A binder at this site on the zinicin-like metallopeptidase from Pirellulales had to solve a mixed chemical problem: cover exposed hydrophobic side chains, satisfy the backbone along a strand edge, and accommodate the arginines nearby.

Target: MSVSLIVTKSIDRDYNETGDSISDADWIAFIESDSALALRTEPFEATAPDGGVIRMSVPPGQSEMALNDGTRIPFLALSRGELSMRYHPDMEDVSNLVRQKVAQIAHHFNALITSDAGDEFLEW

Starting nanobody: QVQLVESGGGLVQAGDSLRLSCAASGRTSDIKVVAWFRQAPGKEREFVAAILLDWDATYYADSVRGRFTISKDNAKNTVNLRMNSLKSEDTAIYYCAASDWPGDSFSLGDSGYAYWGQGTQVTVSS

Predicted complex (target, then binder):
């Protein structure tokens, strides 16, 4: 359905038992230190099946990133000591700002970048 | 275009759990919303749950809130519906539906989805 981009300190993601993990506190501290990032606390609005307006909650630890034009997009979310977001083909371009921010974050946490579509780590 | 295939349906007893999966093929990177619907014999098709793939944001019908969970399965590249504490009234054909456009405001109702699976039967015996 969709491929996830994953930032992890664990070499063996299938077990996730022995590697370091990214803590909630460290993730929040990183977000607070970077002016392009914020935690997403506002729900997403949709039309319910009966036609009313509803709010769809985002999970705790979901972030958003500001782009150069001021728009904000979904970004990495912390779950079980790993960061993830939906993989987008535009990230294959080395000049992509989201790719560059993910690489910065992976370097900061001494973490590896991978996807859940393959076995290989990405060298970003 | 996108093709959706549900799996995981079957016959279970009341109180059991079951996990449905929705797999997509084709131009799947454009899918933004996935939902589950169900239709019991003689009834209209009803909304069960939805997930916004870019945000992991979810919404549930009142009849299933707290019992069912919609989620992405990263390892299998599917959207799943885990159904706990099943009741006889959960008996239905379950359909996966998807939309490639959430718009400025999108609808969780039937008309909001461009792609539909063929359905998988869930039967809960007492």
């Amino acid at each position: 359905m969709s491929v996830s981009l994953i930032v992890t300190k664990s070499i063996d993601r299938d077990y996730n038992e022995t590697g370091d993990s990214i803590s909630d506190a460290d993730w929040i501290a990183f977000i607070e230190s970077d002016s392009a990032l914020a935690l997403r606390t506002e729900p997403f609005e949709a039309t319910a099946p009966d036609g009313g307006v509803i709010r769809m909650s985002v999970p705790p630890g979901q972030s958003e990133m500001a782009l150069n034009d001021g728009t904000r997009i979904p970004f990495l979310a912390l779950s079980r000591g790993e960061l993830s977001m939906r993989y987008h083909p535009d990230m294959e371009d080395v000049s992509n700002l989201v790719r560059q921010k993910v690489a910065q974050i992976a370097h900061h946490f001494n973490a590896l970048i991978t996807s859940d579509a393959g076995d290989e780590f990405l060298e970003w | 275009q996108v093709q959706l295939v549900e799996s995981g349906g079957g016959l279970v007893q009341a109180g059991d759990s079951l996990r449905l999966s929705c797999a997509a093929s084709g131009r799947t990177s454009d899918i933004k919303v996935v939902a589950w619907f169900r239709q019991a014999p003689g009834k209209e098709r009803e909304f069960v749950a939805a997930i916004l793939l870019d945000w992991d944001a979810t919404y549930y019908a009142d009849s299933v809130r707290g019992r069912f969970t919609i989620s992405k399965d990263n390892a299998k590249n599917t959207v799943n519906l885990r159904m706990n504490s099943l009741k006889s009234e959960d008996t239905a054909i379950y359909y996966c539906a998807a939309s490639d456009w959430p718009g400025d405001s999108f609808s969780l109702g039937d008309s909001g989805y461009a792609y539909w699976g063929q359905g998988t039967q869930v039967t809960v015996s007492s």

Every structure here was generated by a model, and the effects on binding were computed from those interfaces, not measured. Numbering is sequential along each chain and follows no antibody scheme.

At the start, the binder's CDR1 and framework surrounded target M1, CDR2 covered target F44, M56 and P74, and CDR3 paired with the backbone of target T47.

## Design 1: D54S/L108Y

D54S/L108Y had a negative predicted effect. In CDR2, D54 had formed a salt bridge with target R86, while L108 in CDR3 had rested against target P49. The variant could not be placed reliably, and either swap could have been responsible.

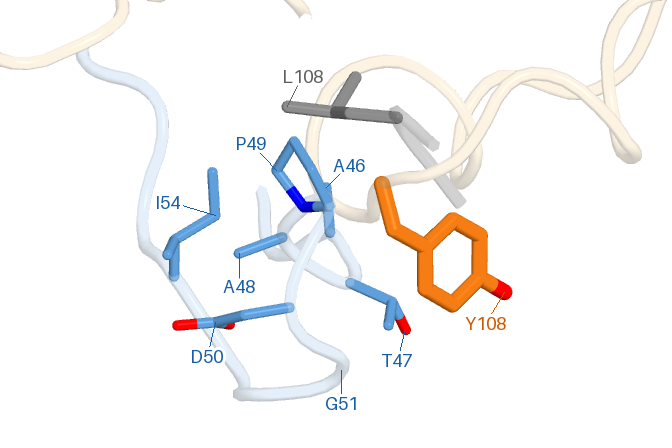
L108Y laid onto the earlier pose near target T47 and P49, with the old side chain gray, the new one orange and target residues blue. Only one of the repeated predictions is pictured each time, with dashes for its possible hydrogen bonds; the text goes by what most predictions agree on, which may be fewer bonds.

## Design 2: W55I/Y59W

For the CDR2 swaps W55I/Y59W, the predicted effect was negative. W55 had spanned target R40, F44, E64, I73 and P74, and Y59 had covered target I54 and M56. Isoleucine may have been too small to replace that broad ring, though no dependable structure emerged.

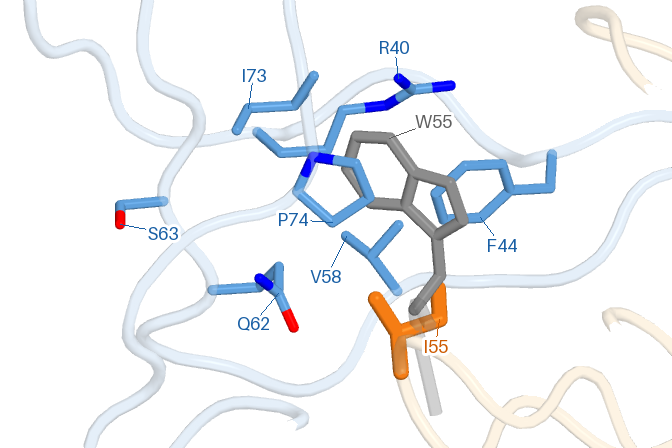
W55I beside target R40, F44 and P74.

## Design 3: W101R

W101R in CDR3 gave a positive predicted effect and became the current lead. Neither side chain held a steady target contact, so the benefit was presumably indirect. Elsewhere, binder F106 gained a backbone hydrogen bond to target E45 and binder N74 bonded to target D116, while some hydrophobic contacts were lost.

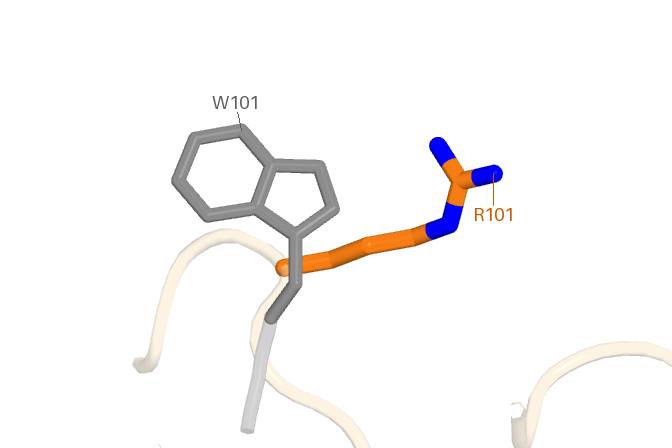
W101R, with no target residue close enough to draw.

## Design 4: F106R

The predicted effect of F106R was roughly neutral, and the swap was not kept. The CDR3 phenylalanine had lain against target E45, A46 and M56, whereas arginine retained only the backbone bond to T47. That suggested the ring itself was dispensable.

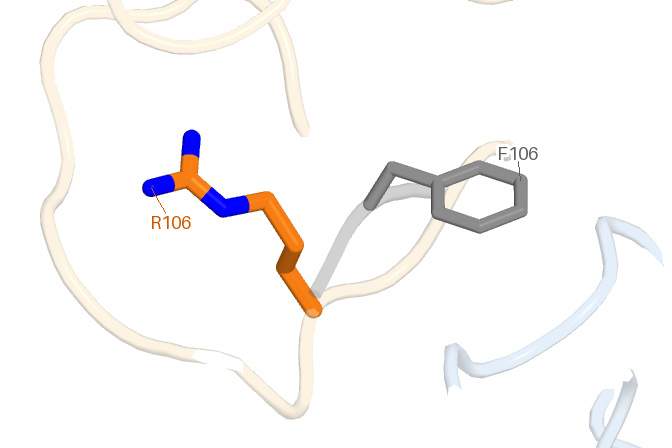
F106R, with the old binder laid onto the new pose and no target residue near enough to draw.

## Design 5: D56N/F106V

With D56N/F106V the predicted effect was positive, and both swaps entered the current lead. In CDR2, D56 had lacked a steady partner, but N56 met target P59 and hydrogen-bonded to Q62. Binder V106 kept contact with target A46 and the backbone bond to T47. The new amide or valine's preference for strands may have helped, but neither was tested alone.

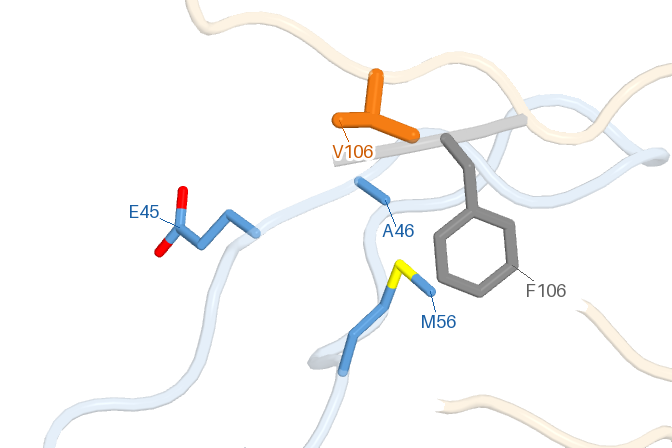
F106V beside target E45, A46 and M56.

## Design 6: T28A/D54N/A57V

T28A/D54N/A57V had a positive predicted effect, and all three were carried forward. In CDR1, A28 gave up hydrogen bonds to target M1 and R86. In CDR2, N54 traded the salt bridge with target R86 for a hydrogen bond, and V57 reached target F44 and P59 in place of M56. Better hydrophobic coverage may have offset the polar losses, though the credit could not be divided.

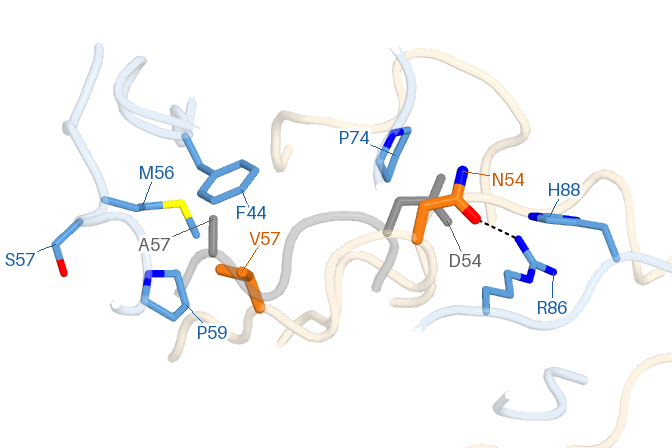
A57V and D54N near target F44, P59, P74 and R86.

## Design 7: S29R/N54F/L108M

S29R/N54F/L108M, one swap in each CDR, produced a strongly negative predicted effect. Binder S29 and N54 had both hydrogen-bonded to target R86, and L108 had lain along target A46 to A48. Adding positive charge and removing an amide near R86 could have hurt, but the complex was too uncertain to tell.

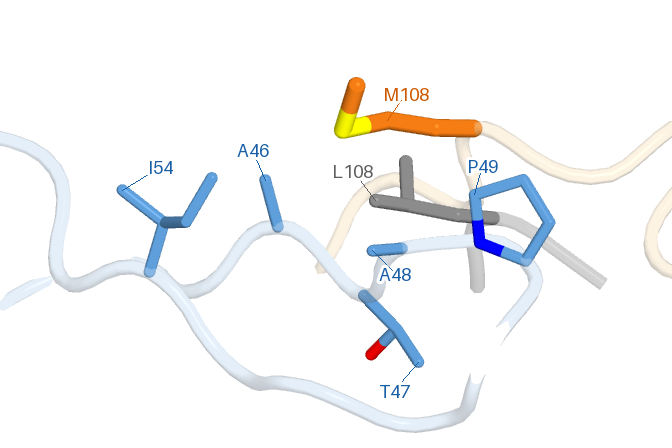
L108M near target A46, T47 and A48.

## Design 8: L108V

On its own, L108V had a strongly negative predicted effect. Valine kept the backbone bond to target T47 and touched P49, but left A46 and A48. Binder V34, L53 and N77 also lost their packing against target M1, so the shorter side chain may have shifted the whole nanobody.

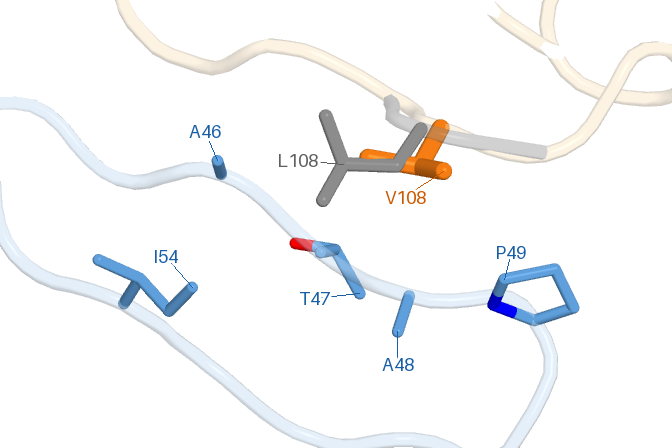
L108V alongside target A46 to P49.

## Design 9: I31S

The CDR1 swap I31S was negative in its predicted effect. Serine preserved the backbone hydrogen bond to target R86 but lost isoleucine's contact with target M1. With no other contact changing, poorer burial of that methionine was the likely cost.

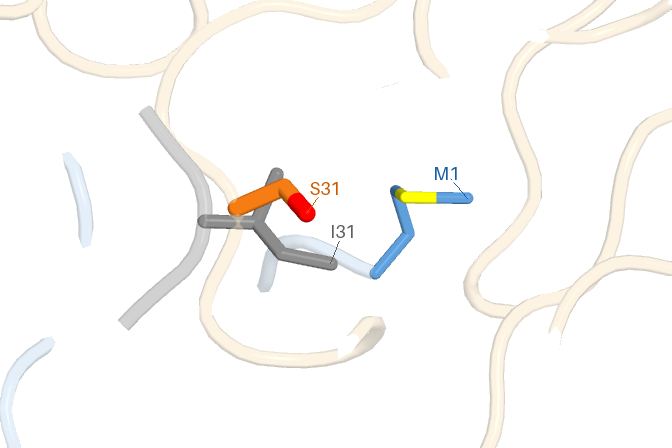
I31S beside target M1.

## Design 10: I31Y/K32F/L108V

For I31Y/K32F/L108V, the predicted effect was strongly negative. Binder Y31 still met target M1 and R86, F32 found no steady partner, and V108 lost packing against target A46 and T47. Binder V34 and L53 again left target M1. Since L108V had been costly alone, the aromatic swaps could not be judged.

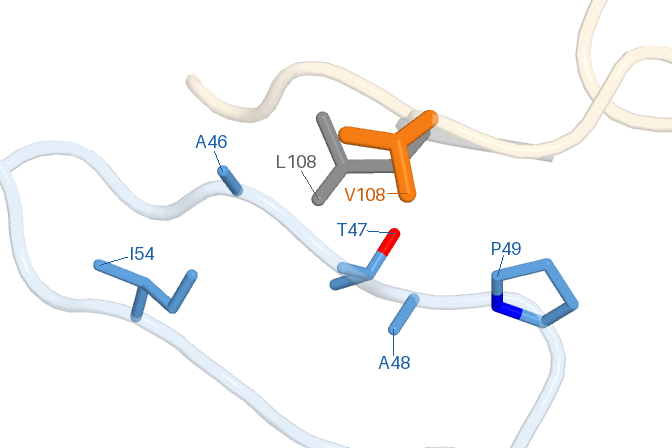
L108V near target T47 and A48.

## Design 11: V57A/V106F/L108V

V57A/V106F/L108V carried a large negative predicted effect. Binder A57 no longer reached target P59. Both CDR3 residues found hydrophobic contacts, including target I54, but their backbone bonds to the target strand disappeared. Packing apparently could not replace that pairing, although L108V obscured the role of the two reversions.

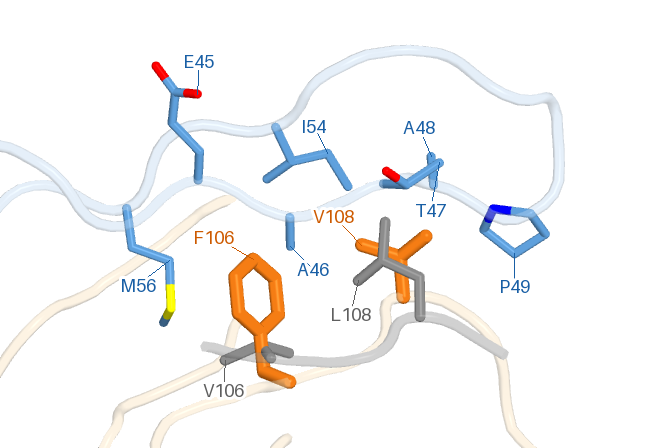
V106F and L108V beside target E45 to P49, I54 and M56.

## Design 12: Y59E

The predicted effect of Y59E in CDR2 was strongly negative. Glutamate stayed against target I54 and M56 but lost A46, and the salt bridge from binder D104 to target R40 disappeared. Holding a carboxylate against this nonpolar patch probably carried a desolvation penalty.

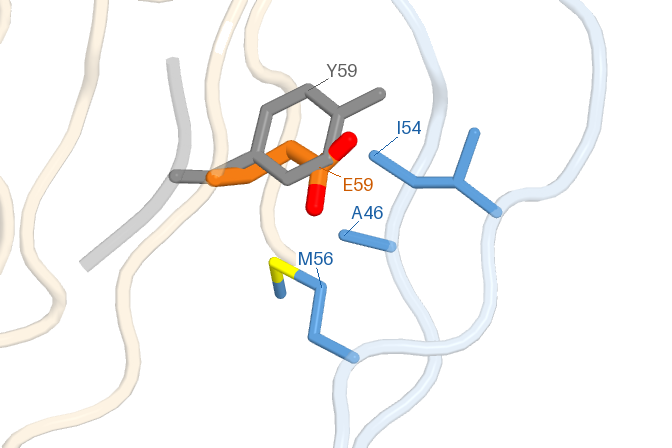
Y59E beside target A46, I54 and M56.

## Design 13: L53Y/L108F

Swapping two leucines for aromatics, L53Y/L108F, gave a strongly negative predicted effect. In CDR2, L53 had touched target M1 and R86, while L108 had fitted along the target strand. The rings may have been too bulky, but no trustworthy placement was available to check.

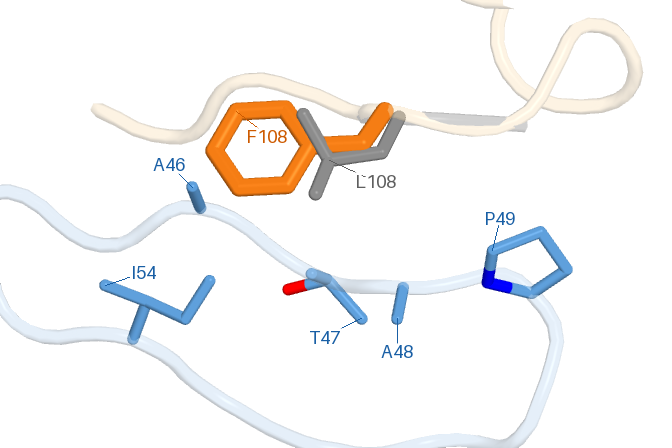
L108F laid onto the earlier pose near target A46 to P49.

## Design 14: I31A/D104V

I31A/D104V had a large negative predicted effect. Binder A31 lost target M1 and only grazed R86. In CDR3, V104 remained against target F44 but could not form aspartate's salt bridge with R40. Both losses plausibly contributed.

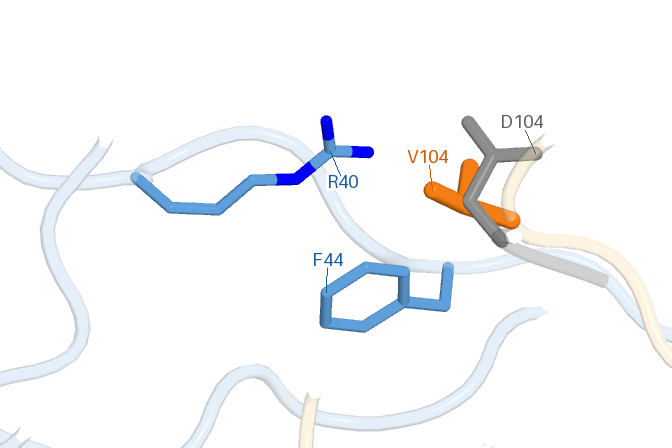
D104V beside target R40 and F44.

## Design 15: V106A/S107D

With V106A/S107D in CDR3, the predicted effect was strongly negative. A106 kept its backbone bonds to target E45 and T47 but lost contact with A46 and M56. Binder position 107 only brushed target T47 before and after. Because F106R had shed similar packing without clear harm, the added charge or alanine's weaker strand preference may have mattered more.

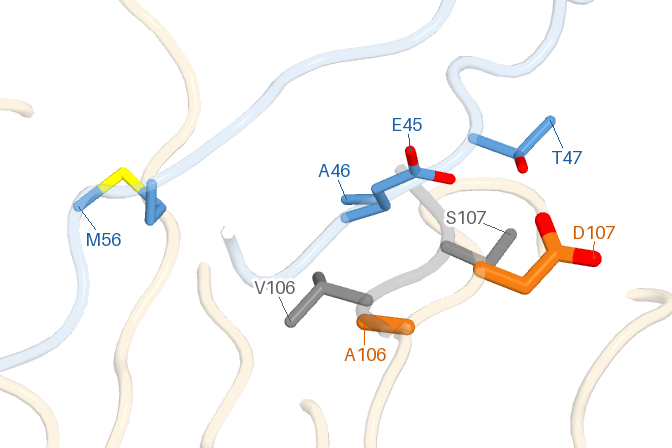
V106A and S107D near target E45, A46, T47 and M56.

## Design 16: N54Q

N54Q lengthened a CDR2 side chain by one methylene, with a strongly negative predicted effect. Asparagine had rested on target P74 and hydrogen-bonded to R86, while glutamine scarcely engaged either. The amide apparently had to sit at a particular distance from the backbone.

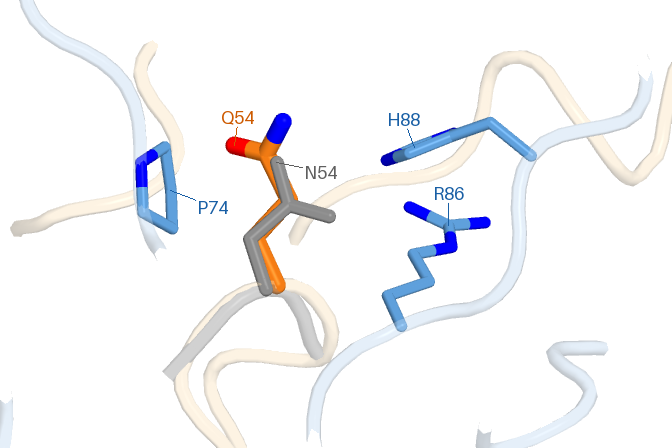
N54Q near target P74, R86 and H88.

## Design 17: L108G

For L108G, the predicted effect was large and negative. Glycine removed the side chain that had covered target A46 to A48, and the binding geometry became uncertain. Lost packing and a more flexible CDR3 were both plausible causes.

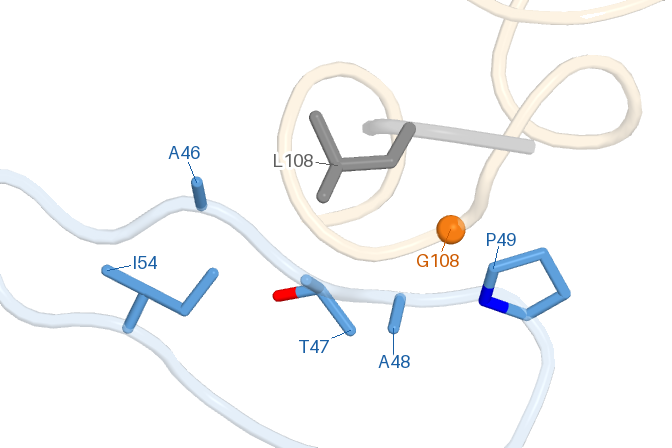
L108G laid onto the earlier pose beside target A46 to P49.

## Design 18: D104Y/S105V/L108T

The CDR3 swaps D104Y/S105V/L108T had a strongly negative predicted effect. They replaced the binder's salt-bridge partner for target R40, a serine touching target E45, and the leucine along the strand. Without a reliable complex, the new contacts were unknown.

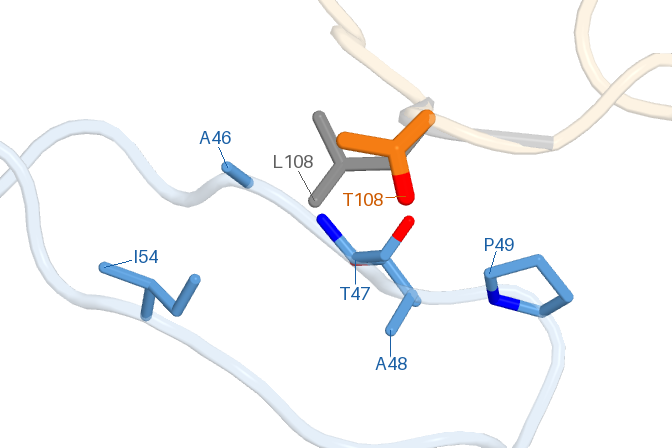
L108T laid onto the earlier pose near target A46 to P49.

## What the predictions favored

The best overall was design 6, carrying T28A/D54N/D56N/A57V/W101R/F106V. Its predicted binding was far better than the starting nanobody's, and its interface was modelled with moderate confidence.

Final nanobody: QVQLVESGGGLVQAGDSLRLSCAASGRASDIKVVAWFRQAPGKEREFVAAILLNWNVTYYADSVRGRFTISKDNAKNTVNLRMNSLKSEDTAIYYCAASDRPGDSVSLGDSGYAYWGQGTQVTVSS

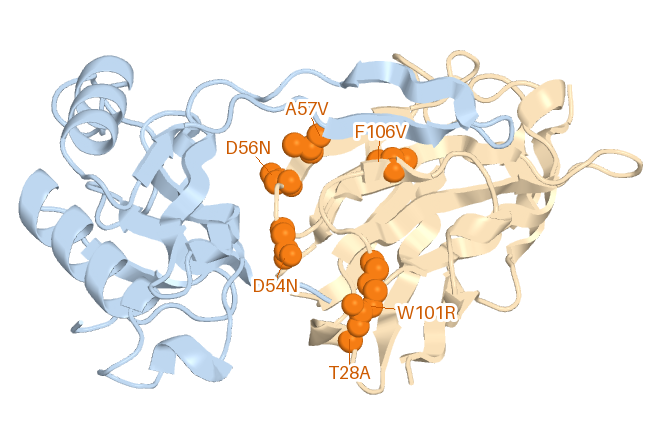
The final complex, with the target pale blue, the binder pale orange and side chains that differ from the start as orange spheres.

The predictions favored a CDR3 that paired its backbone with target E45 and T47, with leucine at binder position 108. Every design replacing that leucine fared worse, although only valine and glycine were tested alone. Binder position 106 was more tolerant, with valine in the best design, and D104 supplied a charge partner for target R40.

They also favored hydrophobic cover: binder I31 and L53 around target M1, W55 and V57 over target F44, and Y59 across target A46, I54 and M56. Beside target R86, a short hydrogen-bond acceptor such as asparagine suited binder position 54. The clearest things to avoid were shortening binder L108, lengthening N54, putting an acid at 59 and making 31 small and polar.